The target is a 3'-5' exonuclease from Bifidobacterium.

Target sequence: MNQGFAVVDFETTGLSPAKGDRAIEIGLVHVAPDGTLEDEHETLIHVDRSVGASWVHHITARDLLHAPDFEGIAHELRDLLAGRVFVAHNVSFDSRFLLAEYSRMGASIPVHQSTMLCTMKLSRSLIGRGKLSDCCDYFGIANEDAHSALSDAHATALLLGRLLEADPNWPGFQRRLESAADAAEQWPTFAALPKGQWLPRGTHAAAQRQLTFGH

Starting binder: NNQQILARLQQRYQQMQQEFQQLQQQLQALRAKMKAAKAAGADVEELEAIQKQIKKVLTDLWELEKEMQATADDMQDAENGDDDEDDDLFDFPQ

Structure prediction before any mutation:
């Protein structure tokens, strides 16, 4: 039985894991095979290095102080990804970081061309738009406060739903769903590792925004 | 077929290089504006407004560089002729 898609967005210290750049935040949205949005997950990720690129992601070293490191989320993240198509807007970027973070733990994961989907490439093919904001404008998807990995993952998940509606019979969807389901048993487990507490971005600032926005 | 895909990717990459150069020029101009404002004793609000503009351009450069890398990867795949899964994405009619 196909589980669907895991739509992911990473914030990172830089653009290249091969140069030592690390993931510092993940947002993840589950999407059913029919495009229905399901549960959402997010956490900051602690690193023992300069955060970098704060002008992009607005994350500081202080924000990461109490966040779990990647090893602390690896098992729960594995459970959220296994059996699902890995989806991102520009999936080559996010998959390189995912693969590198697990590789630092000595793990190989079954994320490759047949088990992942790029909403940027698919959008370019179906509607002639590449940038996430342009794709969202095309479909009327609200994208007002995309300042976090979860906000961008959520927008990408809504976009995926519209792409599924635009061409539901594209064989690439079903082939990837089947390939990801078949690969589920290839995901390693990390149940013996200490489990870190997931920490949403700006827990203090985000909580303040929620309280005042309701005003 | 692969030759047509490669040609379109090369054209798009070239367009992105031009945009990258334009953003770099904009960044240089904004940094010069910040330096001049500091020398003139501009207040905190004016300096912060210029800083916000600089941060926006830096963000645009970051996102553009990610897209350029993805396009370069696609060009390499098209040259190698070995990307069966991604060929599906180029077959859809508009």
């Amino acid at each position: 039985m196909n589980q669907g898609f895991a739509v992911v967005d990473f914030e990172t210290t830089g653009l290249s894991p091969a140069k030592g750049d690390r993931a510092i935040e993940i947002g993840l949205v589950h999407v059913a095979p029919d495009g229905t949005l399901e549960d959402e997950h997010e956490t900051l990720i602690h690193v023992d290095r300069s955060v970098g690129a704060s002008w992009v992601h607005h994350i500081t070293a202080r924000d990461l102080l109490h966040a779990p490191d990647f090893e602390g989320i690896a098992h729960e993240l594995r459970d959220l990804l296994a059996g699902r198509v890995f989806v991102a807007h520009n999936v080559s970027f996010d998959s390189r970081f995912l693969l590198a973070e697990y590789s630092r733990m000595g793990a190989s994961i079954p994320v490759h061309q047949s088990t992942m989907l790029c909403t940027m490439k698919l959008s370019r093919s179906l509607i002639g738009r590449g940038k996430l904001s342009d794709c969202c404008d095309y479909f009327g998807i609200a994208n007002e406060d995309a300042h976090s990995a979860l906000s961008d993952a959520h927008a990408t998940a809504l976009l995926l739903g519209r792409l599924l509606e635009a061409d539901p019979n594209w064989p690439g969807f079903q082939r990837r769903l089947e390939s990801a389901a078949d690969a589920a048993e290839q995901w390693p487990t990390f149940a013996a590792l200490p489990k870190g507490q997931w920490l949403p971005r700006g827990t203090h600032a985000a909580a303040q925004r929620q309280l005042t926005f309701g005003h | 077929n692969n030759q047509q895909i490669l040609a379109r990717l090369q054209q798009r990459y070239q367009q992105m290089q031009q945009e990258f150069q334009q953003l770099q020029q904009q960044l240089q101009a904004l940094r010069a504006k910040m330096k001049a404002a500091k020398a003139a004793g501009a207040d905190v609000e004016e300096l912060e407004a210029i800083q916000k503009q600089i941060k926006k351009v830096l963000t645009d450069l970051w996102e553009l560089e990610k897209e350029m890398q993805a396009t370069a990867d696609d060009m390499q795949d098209a040259e190698n002729g070995d990307d069966d899964e991604d060929d599906d994405l180029f077959d859809f009619p508009q």

All structures and outcomes here are model predictions, and none has been tested by experiment.

## Mutant 1: D74R

Binder D74, in helix 2, forms a salt bridge with target K121. Carrying D74R, the binder is predicted to be weaker than the starting design, which remains the current lead. The mutant has no reliable placement on the target, plausibly because arginine turns attraction to K121 into repulsion.

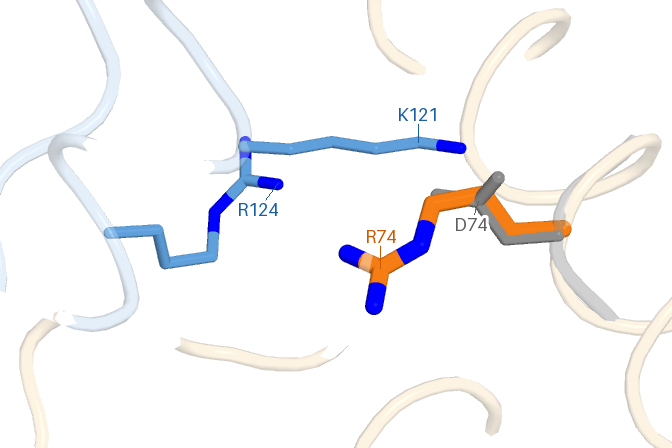
D74R overlaid on the earlier pose near target K121 and R124, with the old side chain gray, the new one orange and target residues blue. Here and below, any dashes link polar atoms that lie close in one sampled model; the discussion ignores those that don't recur across predictions.

## Mutant 2: E85K

Binder E85, in helix 3, rests against target Q113. With E85K, predicted binding is on par with the current lead, which stays. Lysine finds no lasting partner, while binder D86 gains a salt bridge to target R175. The Q113 contact appears dispensable.

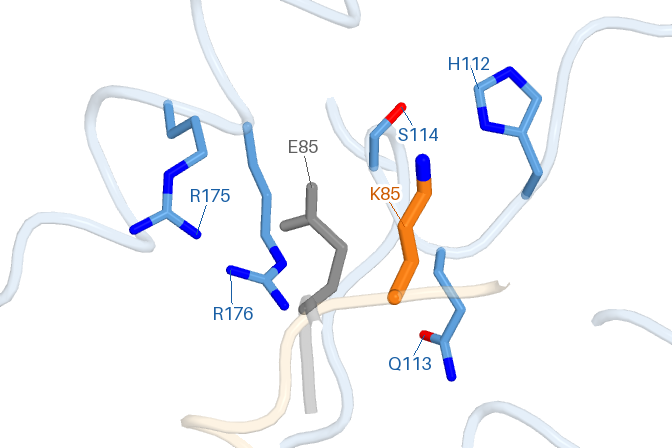
E85K with target Q113, R175 and R176.

## Mutant 3: Q94L

The binder's last residue, Q94, only grazes target S125. After Q94L, the complex is expected to form as readily as before, and the swap is dropped. Leucine lies against target S125 and L126, and binder F92 reaches target L163 and F173. Extra packing by a possibly mobile tail seems to count for little.

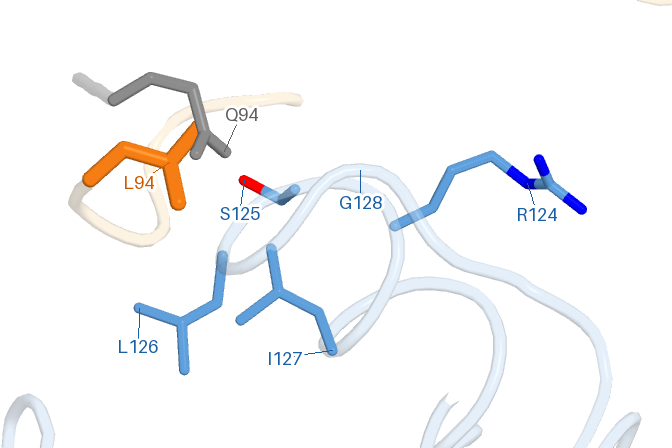
Q94L with target S125 and L126.

## Mutant 4: L58K

Binder L58, in helix 2, leans on target W55. The predicted binding outlook for L58K is positive, and this mutant becomes the current lead. Lysine keeps the contact, and may suit tryptophan by laying its carbon chain along the ring and offering a cation to its face. Farther away, binder D88 gains bonds to target W170 and R176, so the benefit may not be wholly local.

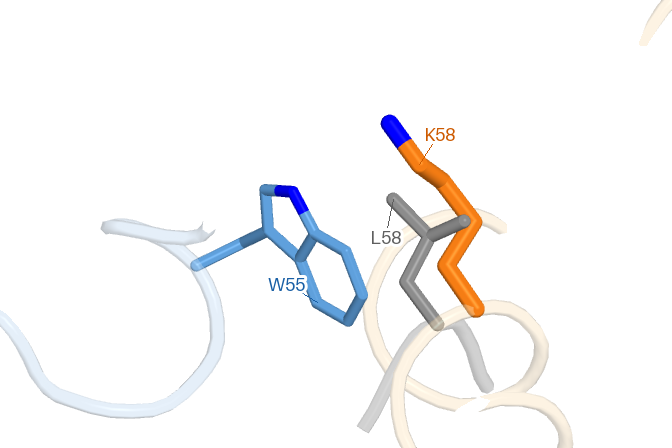
L58K with target W55.

## Mutant 5: K66R

Binder K66, in helix 2, sits against target L15 and F93 and makes a backbone hydrogen bond to N90. The prediction is that K66R reduces binding, so lysine stays. Arginine keeps the packing and adds a salt bridge to target D94, but loses the N90 bond. The hydrogen bond to target S92 also moves from binder D73 to D74. The larger head group probably disturbs the local fit despite conserving charge.

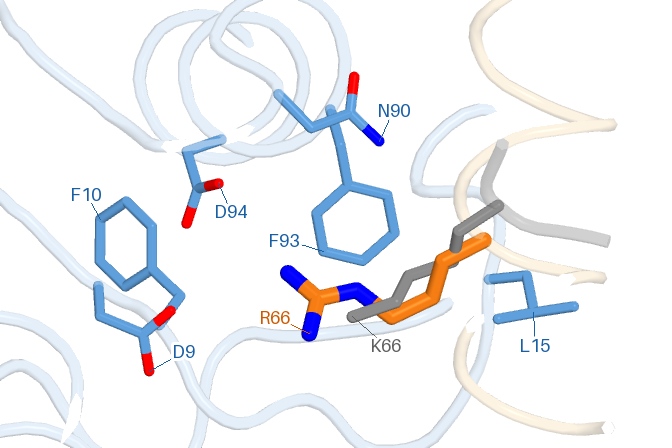
K66R with target L15, N90, F93 and D94.

## Mutant 6: E85D

In the current lead, binder E85 hydrogen bonds to target Q113 and pairs with K121. Carrying E85D, the binder is predicted to be no stronger or weaker, and the swap is set aside. The shorter acid holds neither partner, again suggesting that these contacts contribute little.

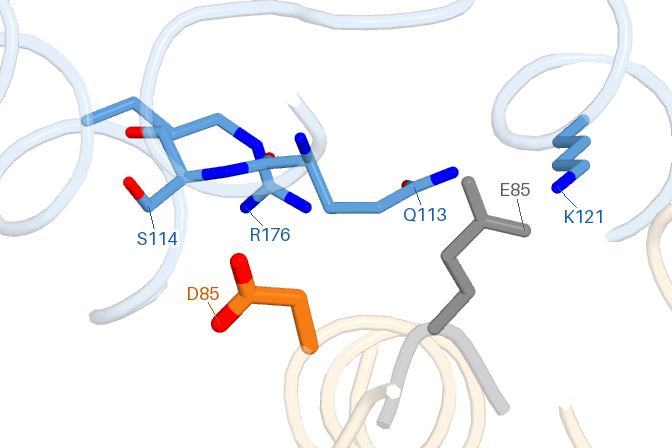
E85D with target Q113 and K121.

## Mutant 7: Q11A, M16Q, D88E

Binder Q11 and M16, in helix 1, have no lasting target partners, while D88, in helix 3, engages target W170, R175 and R176. With all three swaps, binding is predicted to be tighter, making this the current lead. A11 stays clear, Q16 brushes target R124, and E88 loses the aspartate's contacts. The contacts do not explain the gain, and no single swap can be credited.

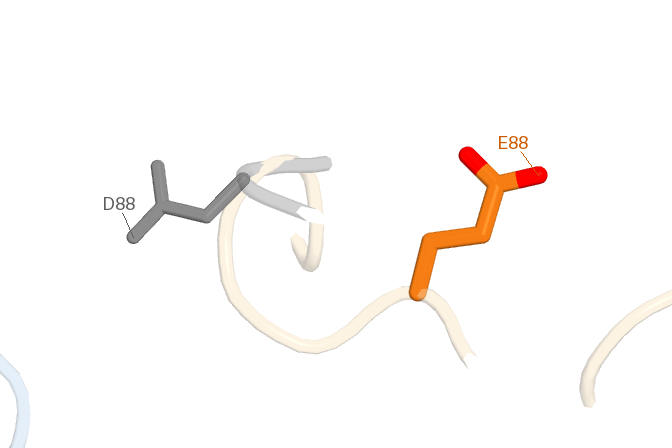
D88E, with the old binder overlaid on the new pose and no target residue near enough to draw.

## Mutant 8: L89I

Binder L89, in helix 3, now only skims target K121. After L89I, the complex is expected to form just as readily, so leucine is kept. Isoleucine skims target S125 instead. With either side chain so loosely engaged, the branching probably matters little.

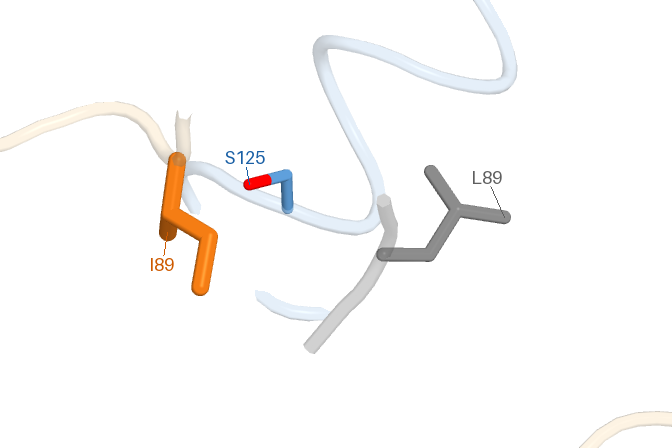
L89I near target S125, with the old binder overlaid on the new pose.

## Mutant 9: E67D, D87R, E88K

Binder E67, in helix 2, pairs with target R124. In helix 3, D87 lightly touches target K121 and R176, and E88 has no settled partner. The predicted outlook for these swaps is neutral, and the current lead stands. D67 loses the salt bridge and R87 holds nothing, but K88 meets target L122, S125 and W170 and pairs with D167. Gains and losses may cancel.

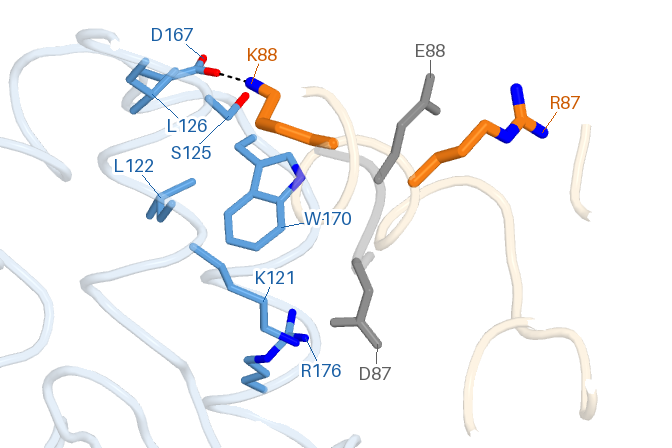
E88K and D87R with target L122, S125, D167, W170 and R176.

## Mutant 10: K66F

Binder K66 still contacts target L15, N90 and F93. The model suggests that K66F reduces binding, and it is not kept. Phenylalanine lies against N90 and F93 but gives up L15 and the hydrogen bond, and binder D73 loses target S92. New salt bridges elsewhere do not compensate. Arginine loses the same hydrogen bonds, so this site likely favors lysine's slim, flexible shape.

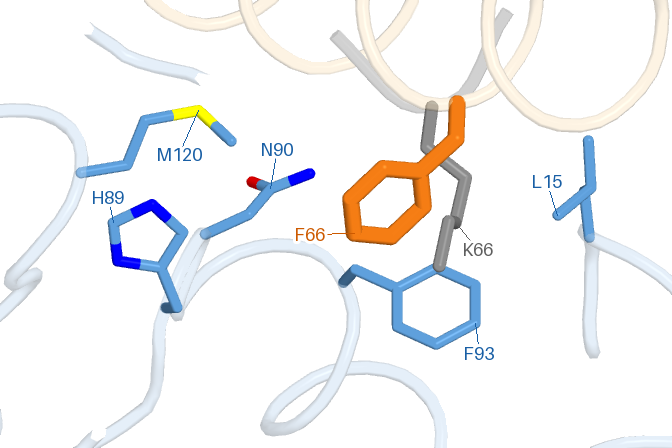
K66F with target L15, N90 and F93.

## Mutant 11: W62Q, D87G, F92Q

Binder W62, in helix 2, covers target G14, L15, A53 and V56. Binder D87 grazes target K121 and R176, and the tail's F92 has no stable contact in the current lead. Carrying these swaps, the binder is predicted to be far weaker, and they are discarded. The model cannot place it with certainty. Losing tryptophan's broad nonpolar surface is the likeliest cause, though the swaps are not separated and glycine could also loosen helix 3.

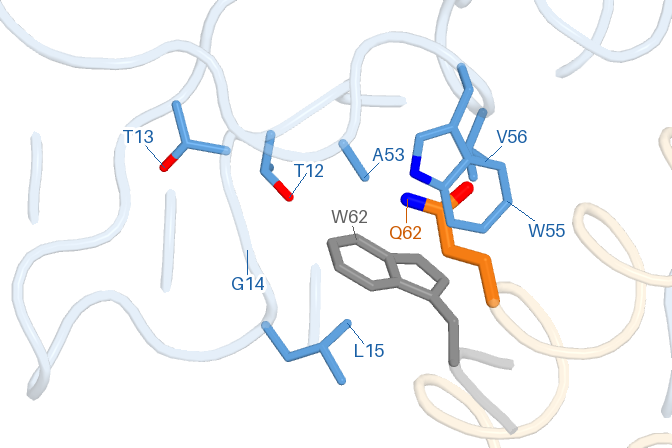
W62Q with target G14, L15, A53 and V56.

## Mutant 12: D86L

Binder D86, in helix 3, forms salt bridges with target R175 and R176. With D86L, predicted binding is tighter, and the mutant becomes the current lead. Leucine itself has no lasting target contact, but binder E85 pairs with target K121 and E88 settles against W170. Removing a charge from this acidic stretch may ease internal repulsion and help the helix seat itself.

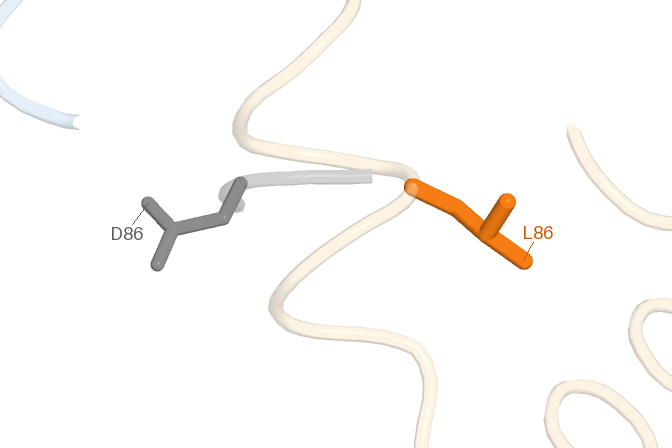
D86L, with the old binder overlaid on the new pose and no target residue within drawing range.

## Mutant 13: E88V

Binder E88 now rests on target W170, makes a backbone hydrogen bond to it, and pairs with R175 and R176. After E88V, the complex is expected to form about as readily, so glutamate stays. Valine contacts target K121, L122, S125 and W170, while binder D87 takes over the arginines and L89 loses packing. Neighbors seem able to trade roles here.

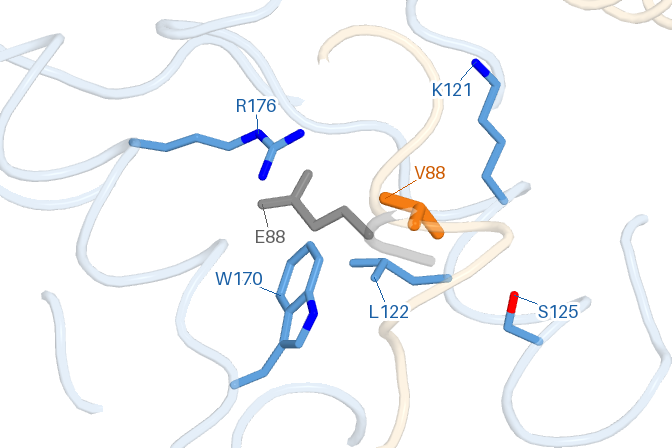
E88V with target K121, L122, S125 and W170, the old binder overlaid on the new pose.

## Mutant 14: E85A

Binder E85 bonds to target Q113 and K121. The predicted outlook for E85A is neutral, leaving the current lead in place. Alanine still touches Q113, and binder D87 replaces E88 at target W170 and R175. With lysine, aspartate and alanine all tolerated, position 85 seems to need no particular chemistry.

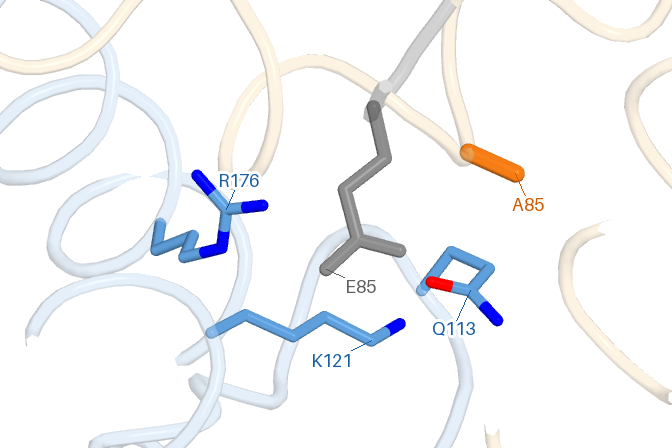
E85A with target Q113 and K121.

## Mutant 15: E88F

Binder E88 again starts out against target W170, R175 and R176. The computed verdict is that E88F reduces binding, and it is dropped. Phenylalanine only brushes target S125, binder E85 loses target K121, and binder F92 leaves target L163 and F173. Since valine is tolerated, the ring's bulk is a likelier cause than the lost charge.

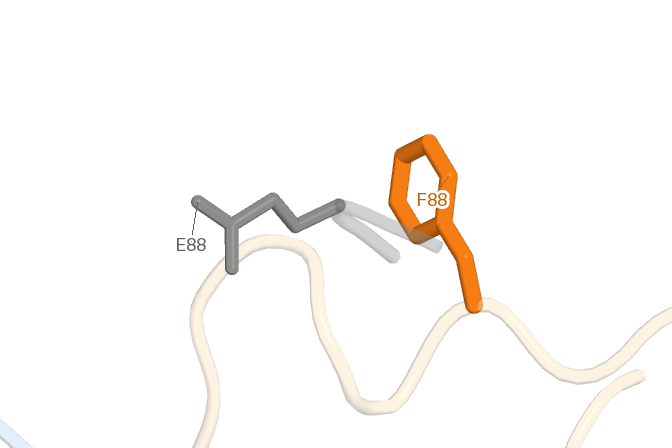
E88F, with the old binder overlaid on the new pose and no target residue close enough to show.

## Mutant 16: E67V, A70V, D91Y

In helix 2, binder E67 lies against target M120, and A70 grazes N90, S92 and M120. In helix 3, binder D91 skims target D167 and W170. Carrying these swaps, the binder is predicted to be much weaker, so the current lead holds. Both valines meet M120 and tyrosine rests on D167 and W170, but binder E85 and E88 lose polar contacts. The β-branched valines may strain helix 2, or tyrosine may displace helix 3; this mutant cannot tell these apart.

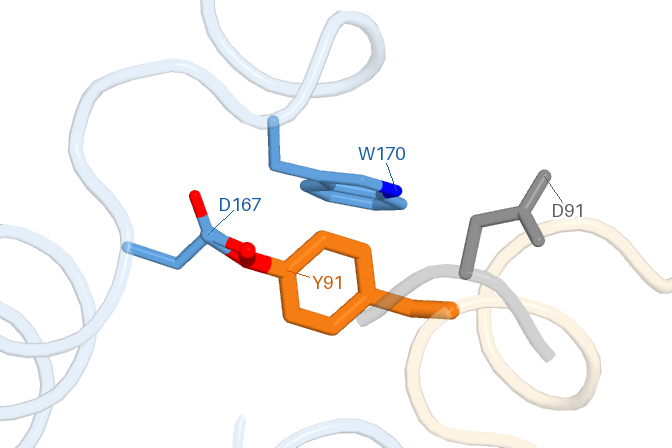
D91Y with target D167 and W170.

## Mutant 17: K33Q, K55D, D73E

Binder K33, in helix 1, and K55, in helix 2, have no lasting target contacts, while D73, in helix 2, pairs with target R96. With these swaps, binding is predicted to be tighter, giving a new current lead. Q33 stays clear and D55 grazes target W55. E73 keeps R96 and hydrogen bonds to target S92, while binder Q69 bonds to target R96 and the L15 backbone. Glutamate's reach may support this network, though its share of the gain is not isolated.

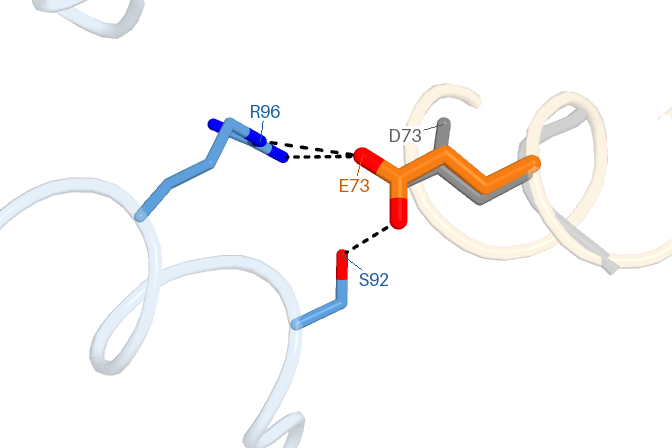
D73E with target S92 and R96.

## Mutant 18: L89I

Binder L89 now nestles against target K121, L122 and W170. After L89I, the complex is expected to form as readily as before, and leucine is retained. Isoleucine trades that packing for a backbone hydrogen bond to target S125, and binder D87 replaces E88 at W170. Helix 3 apparently has several comparable arrangements.

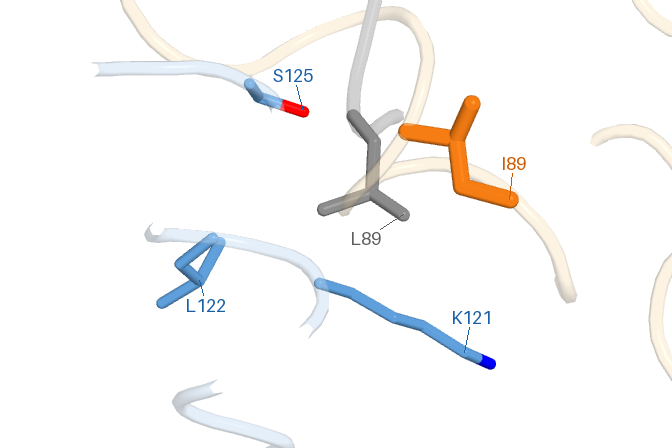
L89I with target K121, L122 and S125.

## The resulting design

Mutant 17 is the overall best, carrying Q11A, M16Q, K33Q, K55D, L58K, D73E, D86L and D88E. It is predicted to bind far better than the starting design, with a confidently modelled interface.

Final binder: NNQQILARLQARYQQQQQEFQQLQQQLQALRAQMKAAKAAGADVEELEAIQKQIDKVKTDLWELEKEMQATAEDMQDAENGDDDELDELFDFPQ

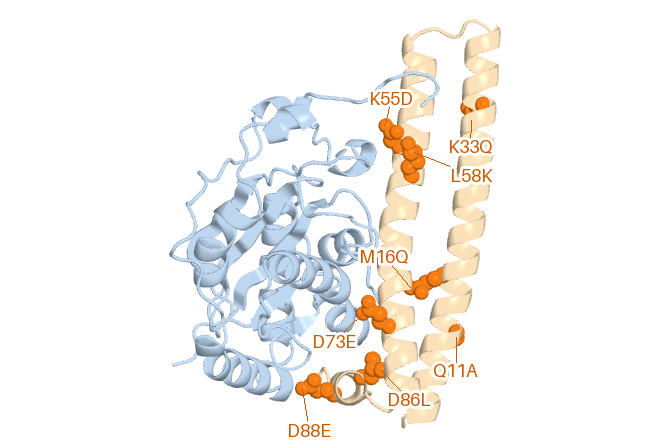
The final complex, with the target pale blue, the binder pale orange and side chains that differ from the start as orange spheres.

## What the target wants

The predictions favor an interface carried by binder helix 2. They favor lysine at 58 against target W55, and lysine over arginine or phenylalanine at 66, beside target L15, N90 and F93. Acids suit binder 73 and 74, facing target R96 and K121. Tryptophan at 62 over target G14, L15, A53 and V56, and glutamate at 67 near R124, look worth keeping, although both are only changed alongside other swaps.

Helix 3 and the tail are more adaptable. In the final model, binder L89 and F92 cover the nonpolar patch around target L122 and W170, while E88 reaches R175 and R176. Leucine is favored over aspartate at 86, position 85 is permissive, and 88 accepts glutamate or valine.

The predictions argue against arginine at 74, phenylalanine at 88, and the combinations W62Q/D87G/F92Q and E67V/A70V/D91Y. Added contacts alone are a poor guide, since several mutants gain them with no predicted benefit.